Minibinder designs for the fibronectin type-III domain-containing protein of Caldanaerobacter subterraneus

The target is the fibronectin type-III domain-containing protein from Caldanaerobacter subterraneus subsp. tengcongensis, and the binder is a 94-residue minibinder.

Target sequence: MTVPDEPVGFWVESIPGNDHTLLLTWSETKGAKYYEIYLVSDSTYKFIASTDKLEYYVTNLSPNTKYTFALIAVNELGPSNFVTASSTTDRGGHHHHHH

Starting binder sequence: MSESDVDPNTLAGLAFRLQQIAKRPANGDDNIADDARDVLTKIVALASKIDGEFAGEMEAFKNSGDFTLDELEKHQKAFLQFVWLYRLRLRRAQ

Predicted structure:
């Protein structure tokens, strides 16, 4: 048994009408028991959450702002390598543009 | 947090830097050795505040100058696990 493979299919999506949240999704990773999500900022990787699901909503973000996240898969032997993905939150006041 | 106050977020960033270096093909980047020495110097400085034995192993690697892809990958994976265990220890202490 080895540490999990690097996650694949890691994607970050904006949510129309929600300028403070991004949706992270990825594929099931062979060998993984759970996943850890990190926020990438300059030269640091800040831990956000652990989950055994294949998706995670990151909230309390700023509108119209690019965020980069990192993901690892973890099992009893330890972590996989990081993978990264980025997206930009929706614009503030988005609903005003529909009038 | 411990009195040493080593920031686990900084360690994770260094782990990612070392990962990027270990994945560069030798023919794709002519400054691999300089980048490896830079990141390993920072790793040794911070790791020495957590685990002197592990820091010594990373320093021996840095001083060896043997930055083949196999050696980089070996030490990159070891440091990644070190950072993950340190972060787990800090979470359990809260």
């Amino acid at each position: 048994m080895t540490v999990p493979d690097e996650p694949v299919g890691f994607w970050v999506e904006s949510i129309p009408g929600n300028d403070h949240t991004l949706l992270l999704t990825w594929s099931e990773t062979k060998g993984a028991k759970y996943y850890e999500i990190y926020l990438v900022s300059d030269s640091t990787y800040k831990f956000i959450a652990s989950t055994d699901k294949l998706e995670y909503y990151v909230t309390n973000l700023s509108p119209n702002t690019k965020y980069t996240f990192a993901l690892i898969a973890v099992n009893e032997l330890g972590p996989s390598n990081f993978v990264t993905a980025s997206s930009t939150t929706d614009r503030g006041g988005h609903h005003h543009h529909h009038h | 947090m411990s009195e040493s106050d080593v920031d686990p977020n900084t360690l994770a960033g260094l782990a990612f830097r070392l990962q990027q270096i270990a994945k560069r093909p030798a023919n794709g980047d002519d400054n691999i050795a300089d980048d490896a020495r830079d990141v390993l110097t920072k790793i040794v400085a911070l790791a020495s505040k957590i685990d002197g034995e592990f820091a010594g192993e990373m320093e021996a690697f840095k001083n060896s100058g043997d930055f083949t892809l196999d050696e980089l990958e070996k030490h990159q994976k070891a440091f990644l696990q070190f950072v993950w265990l340190y972060r787990l220890r800090l979470r359990r202490a809260q």

Every structure, contact and change in binding described on this page is computed, and none of it has been measured.

The first design carries the mutation A12V, in helix 1 of the binder. Incorporating A12V into the starting design is predicted to reduce affinity by a large margin. In the starting design, A12 packs on the target's Y45. V12 still does so and also reaches the target's Y38 and F82, so the position itself gains contacts. The losses are elsewhere: the binder's N9 no longer packs on the target's T44 and gives up a backbone-to-backbone hydrogen bond with Y45, and the binder's W84 loses its hydrogen bond to E36. A likely reading is that the bulkier valine pushes helix 1 out of its best position. The starting design remains the best design so far.

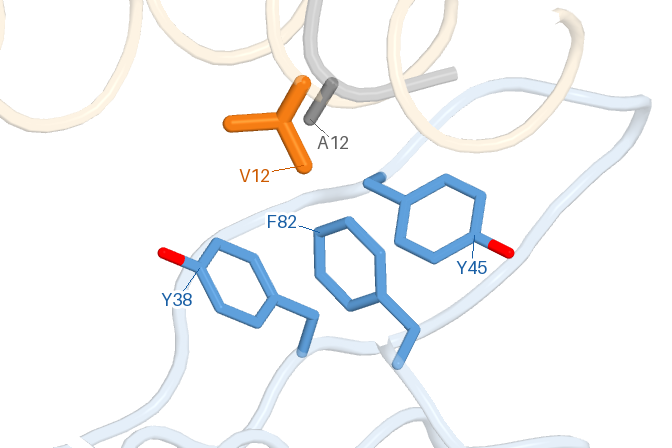
Close-up of A12V with the old side chain in gray, the new one in orange and the target's Y38, Y45 and F82 in blue. The close-ups each come from a single predicted structure, whose polar contacts are dashed; a bond that most other predictions lack is treated as absent in the text.

The next design combines N9A + Q19P, both in helix 1. The N9A + Q19P variant of the binder loses a great deal of affinity in the prediction. Before the change, N9 packs on the target's T44, Y45 and K46 and shares the backbone hydrogen bond with Y45, while Q19 packs on N81 and F82 and uses its side chain to hydrogen-bond the backbone of F82. Afterwards the model cannot place either residue's contacts with confidence. Proline generally disrupts a helix, which may contribute, but the two mutations come together and neither can be blamed alone. Neither is kept.

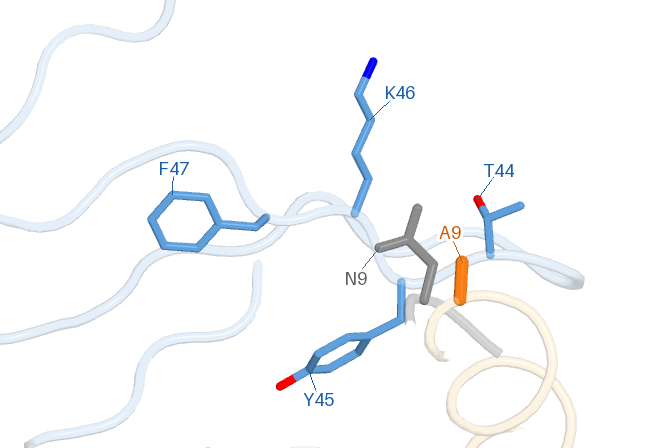
Close-up of N9A with the target's T44, Y45, K46 and F47.

Q19L changes the same helix 1 position to a greasy side chain of similar length. Predicted affinity for the target after Q19L: strongly reduced. L19 still packs on the target's N81, but the packing on F82 and the hydrogen bond to that residue's backbone are gone. Nearby, the binder's F16 also stops packing on F82, and K23 loses its salt bridge with the target's E6. The binder's L80 picks up a contact with N81, which does not make up for this. Leucine cannot form a side-chain hydrogen bond, and that is the probable root of the loss. The starting design still stands.

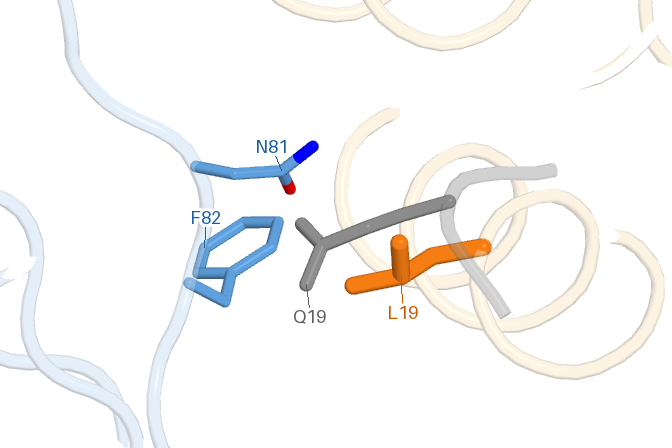
Close-up of Q19L with the target's N81 and F82.

Q81H moves to helix 4, the binder's other contact helix. Modelling of Q81H against the target places it about level with the best design so far. Q81 hydrogen-bonds through its side chain to the backbone of the target's L77, and H81 makes the same bond. Both side chains are polar and can hydrogen-bond, which would account for the small effect. The mutation is not carried forward.

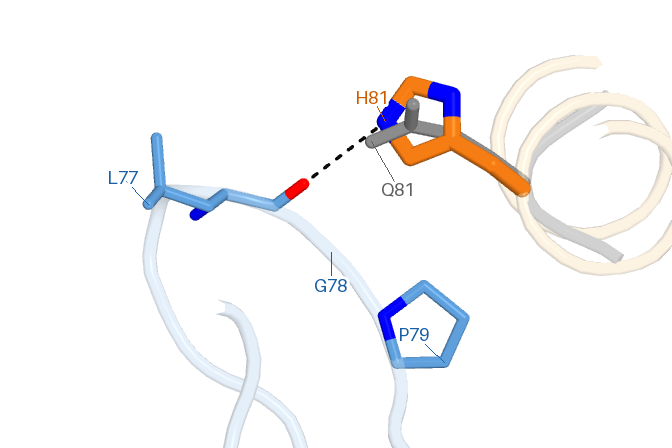
Close-up of Q81H with the target's L77, G78 and P79.

Q19I returns to helix 1 and tries a branched hydrophobic residue where Q19 sits. Incorporating Q19I is predicted to reduce affinity greatly. I19 keeps the packing on the target's N81 but loses both the packing on F82 and the hydrogen bond to the F82 backbone. Like leucine, isoleucine has no polar group in its side chain to replace that bond, so the same inference holds here. The starting design is still the best.

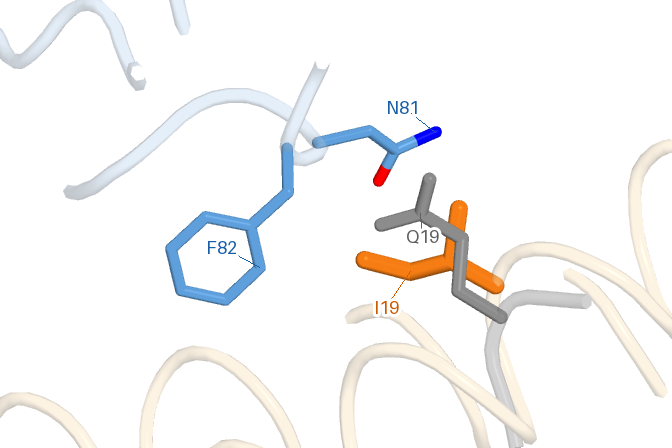
Close-up of Q19I with the target's N81 and F82.

E73K + Q81R changes two positions in helix 4. The E73K + Q81R variant of the binder roughly keeps its affinity, according to the model. Residue 73 has no steady contact with the target as either glutamate or lysine, so even a reversal of charge has little to act on there. R81 keeps the side-chain hydrogen bond to the backbone of the target's L77 that Q81 makes. As a pair the two mutations appear neutral, and they are not carried forward.

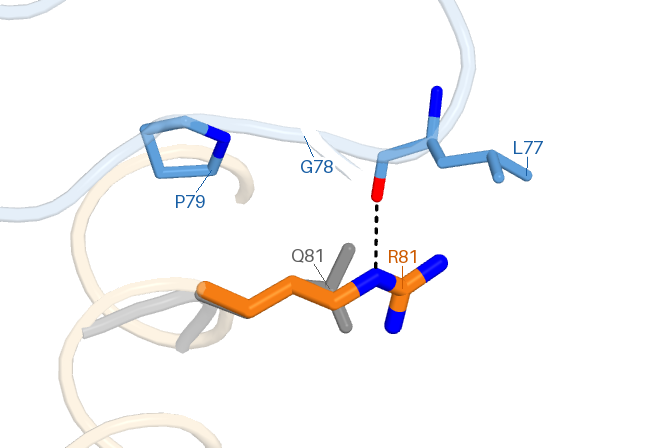
Close-up of Q81R with the target's L77, G78 and P79.

N9D swaps the amide of N9, in helix 1, for an acid of nearly the same size. Predicted affinity for the target after N9D: improved. The contacts do not show why. D9 packs on the target's T44, Y45 and K46 and shares the backbone hydrogen bond with Y45, exactly as N9 does. One plausible inference is charge, since an acidic side chain should sit more favorably beside the positive K46 than a neutral one. N9D is carried forward, and the design with D9 becomes the best design so far.

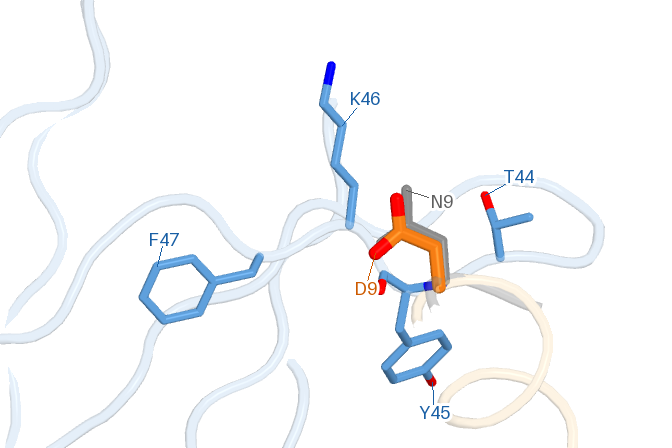
Close-up of N9D with the target's T44, Y45, K46 and F47.

S2K sits in the loop at the start of the binder. Modelled against the target, S2K comes out about level with the best design so far. Neither S2 nor K2 has a steady contact with the target, so the added positive charge has no clear partner. The mutation is not kept.

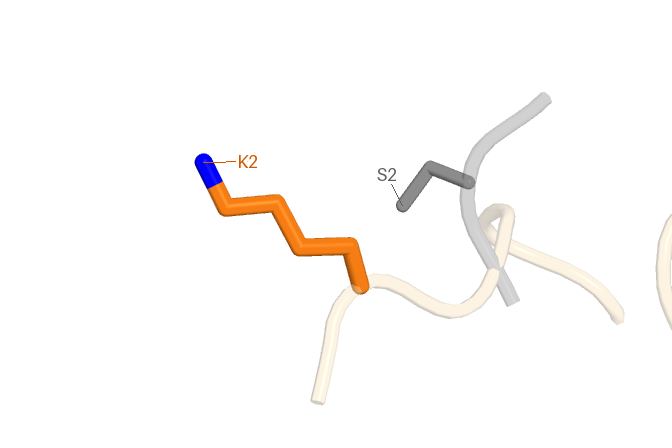
Close-up of S2K with the old binder laid onto the new pose, where no target residue is close enough to be drawn.

F16L is in the middle of helix 1. Incorporating F16L is predicted to reduce affinity severely. F16 packs on three target residues, Y45, F82 and T84, whereas L16 packs only on Y45. Leucine is smaller than phenylalanine and has no aromatic ring, so it probably cannot fill the space between these residues. The best design so far keeps F16.

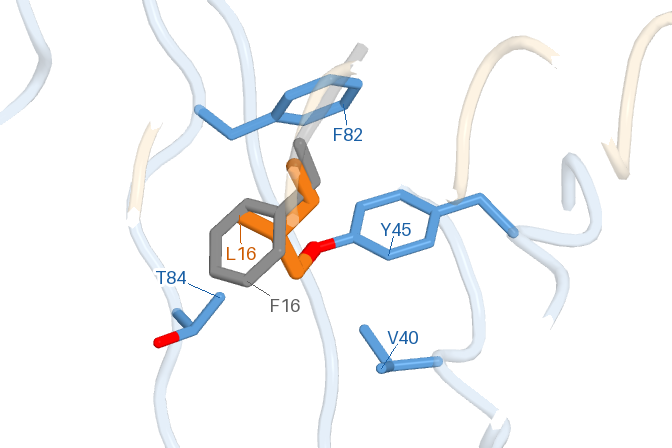
Close-up of F16L with the target's V40, Y45, F82 and T84.

W84Y replaces the large aromatic residue of helix 4 with a smaller one. The W84Y variant of the binder is predicted to lose affinity, plainly but less drastically than F16L. W84 packs on the target's V74, G78 and P79. Y84 keeps V74 and P79, drops G78, and gains a hydrogen bond to Y34. That new bond does not appear to compensate for the smaller ring system, which offers less surface to the target. W84 stays.

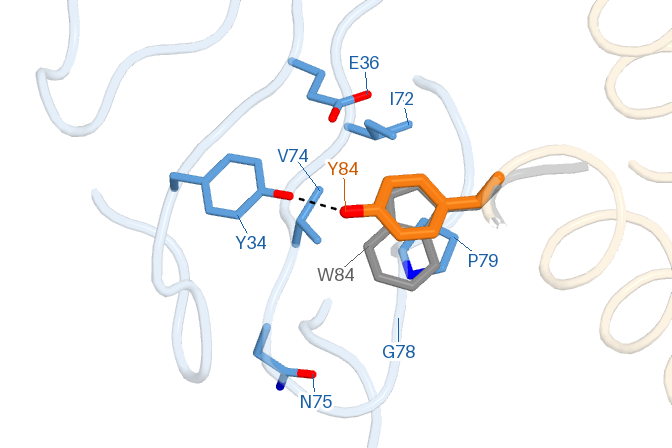
Close-up of W84Y with the target's Y34, E36, I72, V74, N75, G78 and P79.

E73K, seen earlier as half of a pair, is now made alone in helix 4. Predicted affinity for the target after E73K: essentially unchanged. The residue has no steady contact with the target before or after the mutation, so the charge reversal seems to go unnoticed. This agrees with the neutral result of the earlier pair. The best design so far keeps E73.

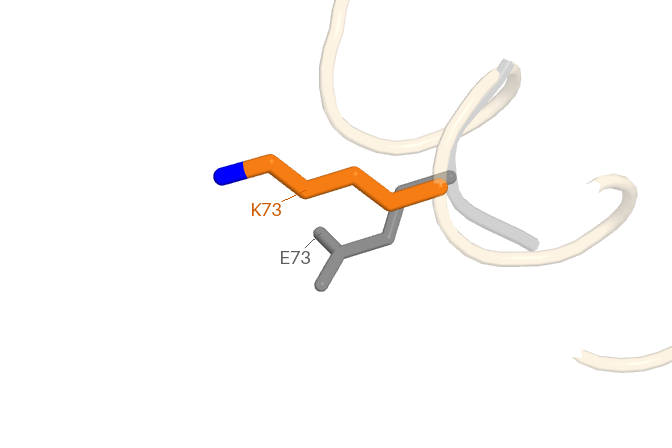
Close-up of E73K, where no target residue is close enough to be drawn.

L18F enlarges a hydrophobic residue in helix 1. The model places L18F about level with the best design so far. Although its neighbors in sequence include important contact residues, position 18 itself has no steady contact with the target, as leucine or as phenylalanine. An extra aromatic ring can add little to the interface from there. L18 is retained.

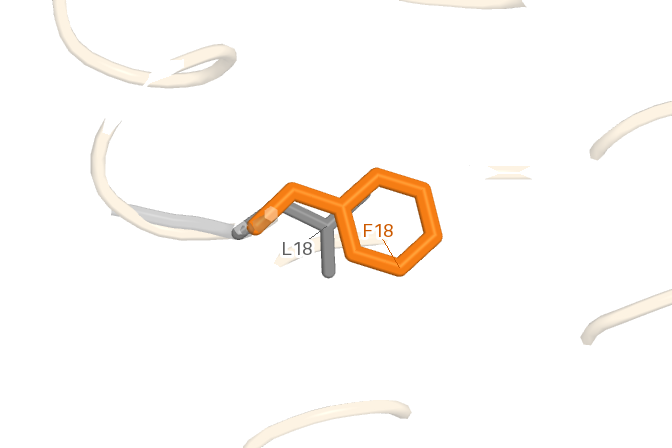
Close-up of L18F, where no target residue is close enough to be drawn.

P25A is also in helix 1, further along from the contact residues. Incorporating P25A is predicted to boost affinity. No contact explains it, because neither P25 nor A25 steadily touches the target. The inference must come from the binder itself: proline fits poorly within a helix and alanine fits well, so the change may steady the helix that carries much of the interface. P25A is carried forward, and the best design so far now has D9 and A25.

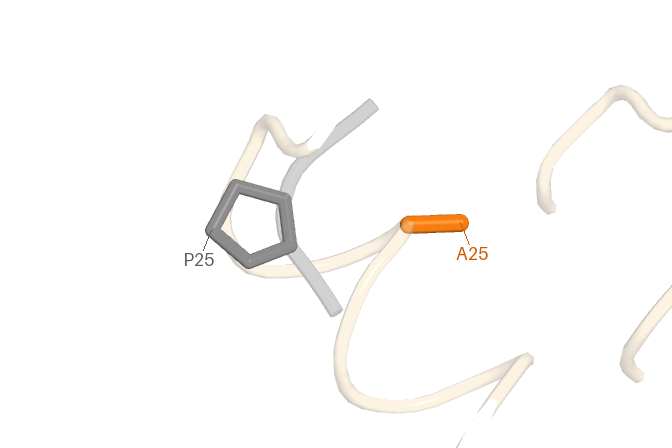
Close-up of P25A, where no target residue is close enough to be drawn.

T10E + W84F changes one residue in each contact helix. The T10E + W84F variant of the binder loses affinity in the prediction, by a clear but not extreme amount. In helix 1, both T10 and E10 lie only at the edge of contact with the target's S43 and T44. In helix 4, F84 still packs on V74, G78 and P79 but loses the hydrogen bond that W84 makes to E36. Phenylalanine has no polar group in its side chain to form such a bond, which may explain part of the loss, though T10E cannot be excluded. Neither mutation is kept.

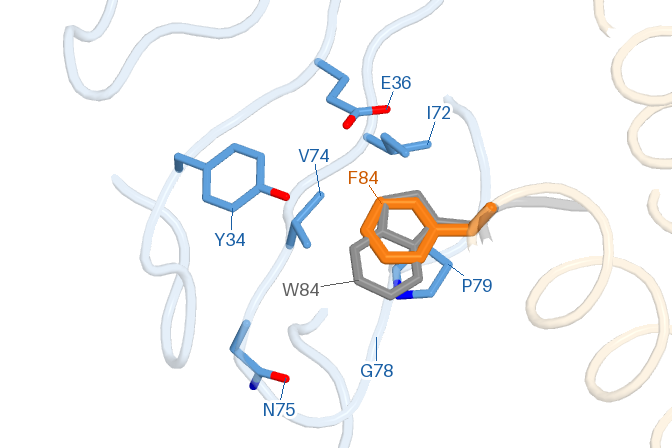
Close-up of W84F with the target's Y34, E36, I72, V74, N75, G78 and P79.

A12I + R91Y joins a helix 1 change to a helix 4 change. Predicted affinity for the target after A12I + R91Y: greatly reduced. I12 packs on the target's Y38 as well as Y45, but D9 loses its packing on T44 and Y45 and its backbone hydrogen bond with Y45. R91 gives up its salt bridge with E36, and Y91 finds no steady contact. The binder's R87 takes over the salt bridge with E36 and adds a hydrogen bond to Y38. As with A12V, a larger side chain at position 12 coincides with a disturbed position 9, so crowding is a reasonable inference, but the pair does not separate the two effects. Both mutations are dropped.

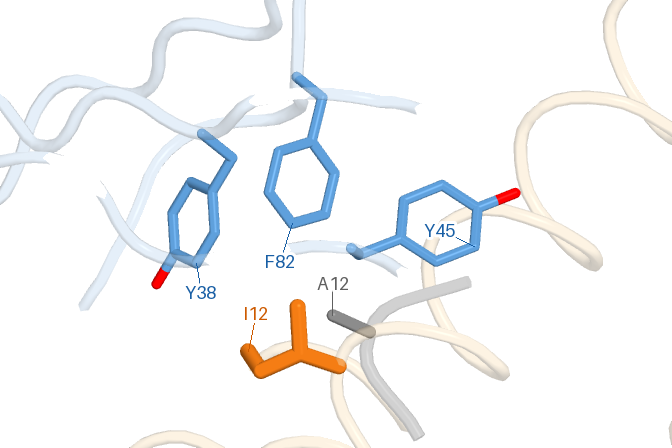
Close-up of A12I with the target's Y38, Y45 and F82.

Q81N + R91M makes two changes in helix 4. Modelling of Q81N + R91M against the target places it above the best design so far. N81 loses the hydrogen bond to the L77 backbone and only grazes L77, G78 and P79. R91 loses its salt bridge with E36, while M91 packs on the target's F47. R87 again takes over the salt bridge with E36 and hydrogen-bonds to Y38, giving up its packing on Y38 and its bond to the Y45 backbone. A hydrophobic methionine suits the aromatic F47, which may help, but the gain belongs to the pair. Both mutations are carried forward.

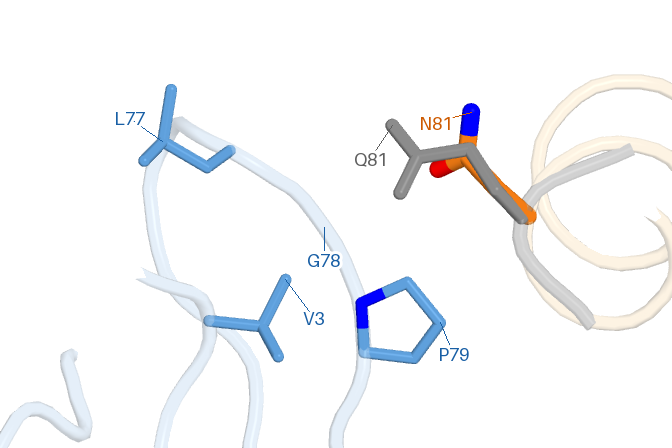
Close-up of Q81N with the target's V3, L77, G78 and P79.

D9M revisits position 9 in helix 1, replacing the acid with a longer hydrophobic residue. Incorporating D9M is predicted to reduce affinity drastically. D9 packs on the target's T44, Y45 and K46 and shares the backbone hydrogen bond with Y45, but the model finds no reliable placement for M9 against them. Methionine lacks the negative charge that suits K46, and it is bulkier, so either property could be at fault. D9 stays.

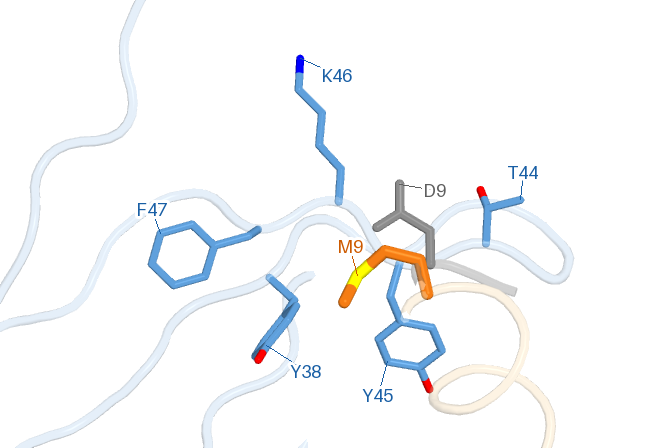
Close-up of D9M with the target's Y38, T44, Y45, K46 and F47.

Q19N keeps the amide at position 19 of helix 1 but shortens the side chain. The Q19N variant of the binder loses much of its affinity in the prediction. N19 hydrogen-bonds to the target's N81, but the packing on N81 and F82 and the bond to the F82 backbone disappear, and A12 no longer packs on Y45. Asparagine has the same polar group as glutamine on a shorter chain, so reach is the likely problem. Q19 is retained.

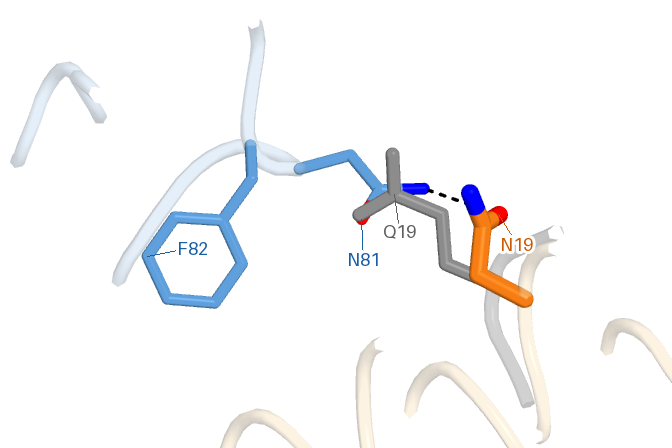
Close-up of Q19N with the target's N81 and F82.

The best design overall is therefore the one carrying N9D + P25A + Q81N + R91M, and it is predicted to bind far better than the starting design.

Final binder sequence: MSESDVDPDTLAGLAFRLQQIAKRAANGDDNIADDARDVLTKIVALASKIDGEFAGEMEAFKNSGDFTLDELEKHQKAFLNFVWLYRLRLMRAQ

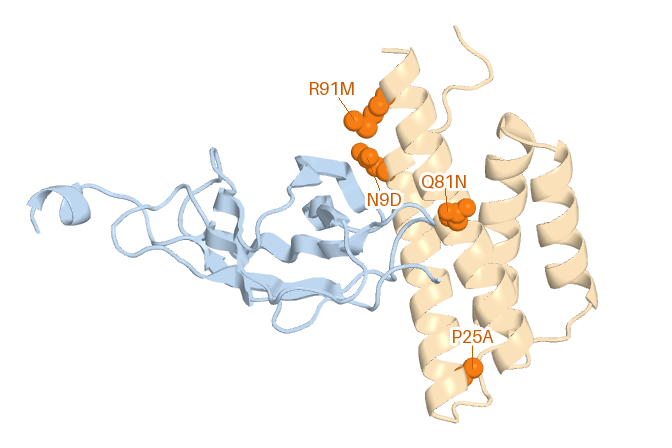
The whole final complex, with the target in pale blue, the binder in pale orange and the side chains that differ from the start as orange spheres.

The predictions favor a binder that lays two helices against this target. In helix 1, position 9 favors a small polar residue beside T44, Y45 and K46, with aspartate ahead of asparagine and methionine strongly disfavored. Position 12 favors alanine: valine adds contacts yet costs much affinity, and isoleucine fares badly too, though only alongside R91Y. Position 16 favors phenylalanine, whose ring packs on Y45, F82 and T84. Position 19 favors glutamine, which is both polar and long enough to hold the F82 backbone. Leucine and isoleucine lack the polar group, and asparagine lacks the length.

In helix 4, position 84 favors tryptophan against V74, G78 and P79. Tyrosine is worse, and so is phenylalanine, though that was seen only together with T10E. Position 81 looks tolerant, since histidine is neutral and arginine and asparagine appear only in pairs that do no harm. At position 91, methionine against F47 looks promising, but its benefit has not been separated from Q81N. R87 is worth keeping, as it can pair with the acidic E36 when R91 is gone.

Away from the interface, changes at positions 2, 18 and 73 do little. P25A is the exception, and it suggests that removing a proline from a contact helix can be worthwhile. What the predictions advise against is adding bulk at position 12, trading glutamine at position 19 for a greasy or shorter residue, and shrinking the aromatic residues at positions 16 and 84.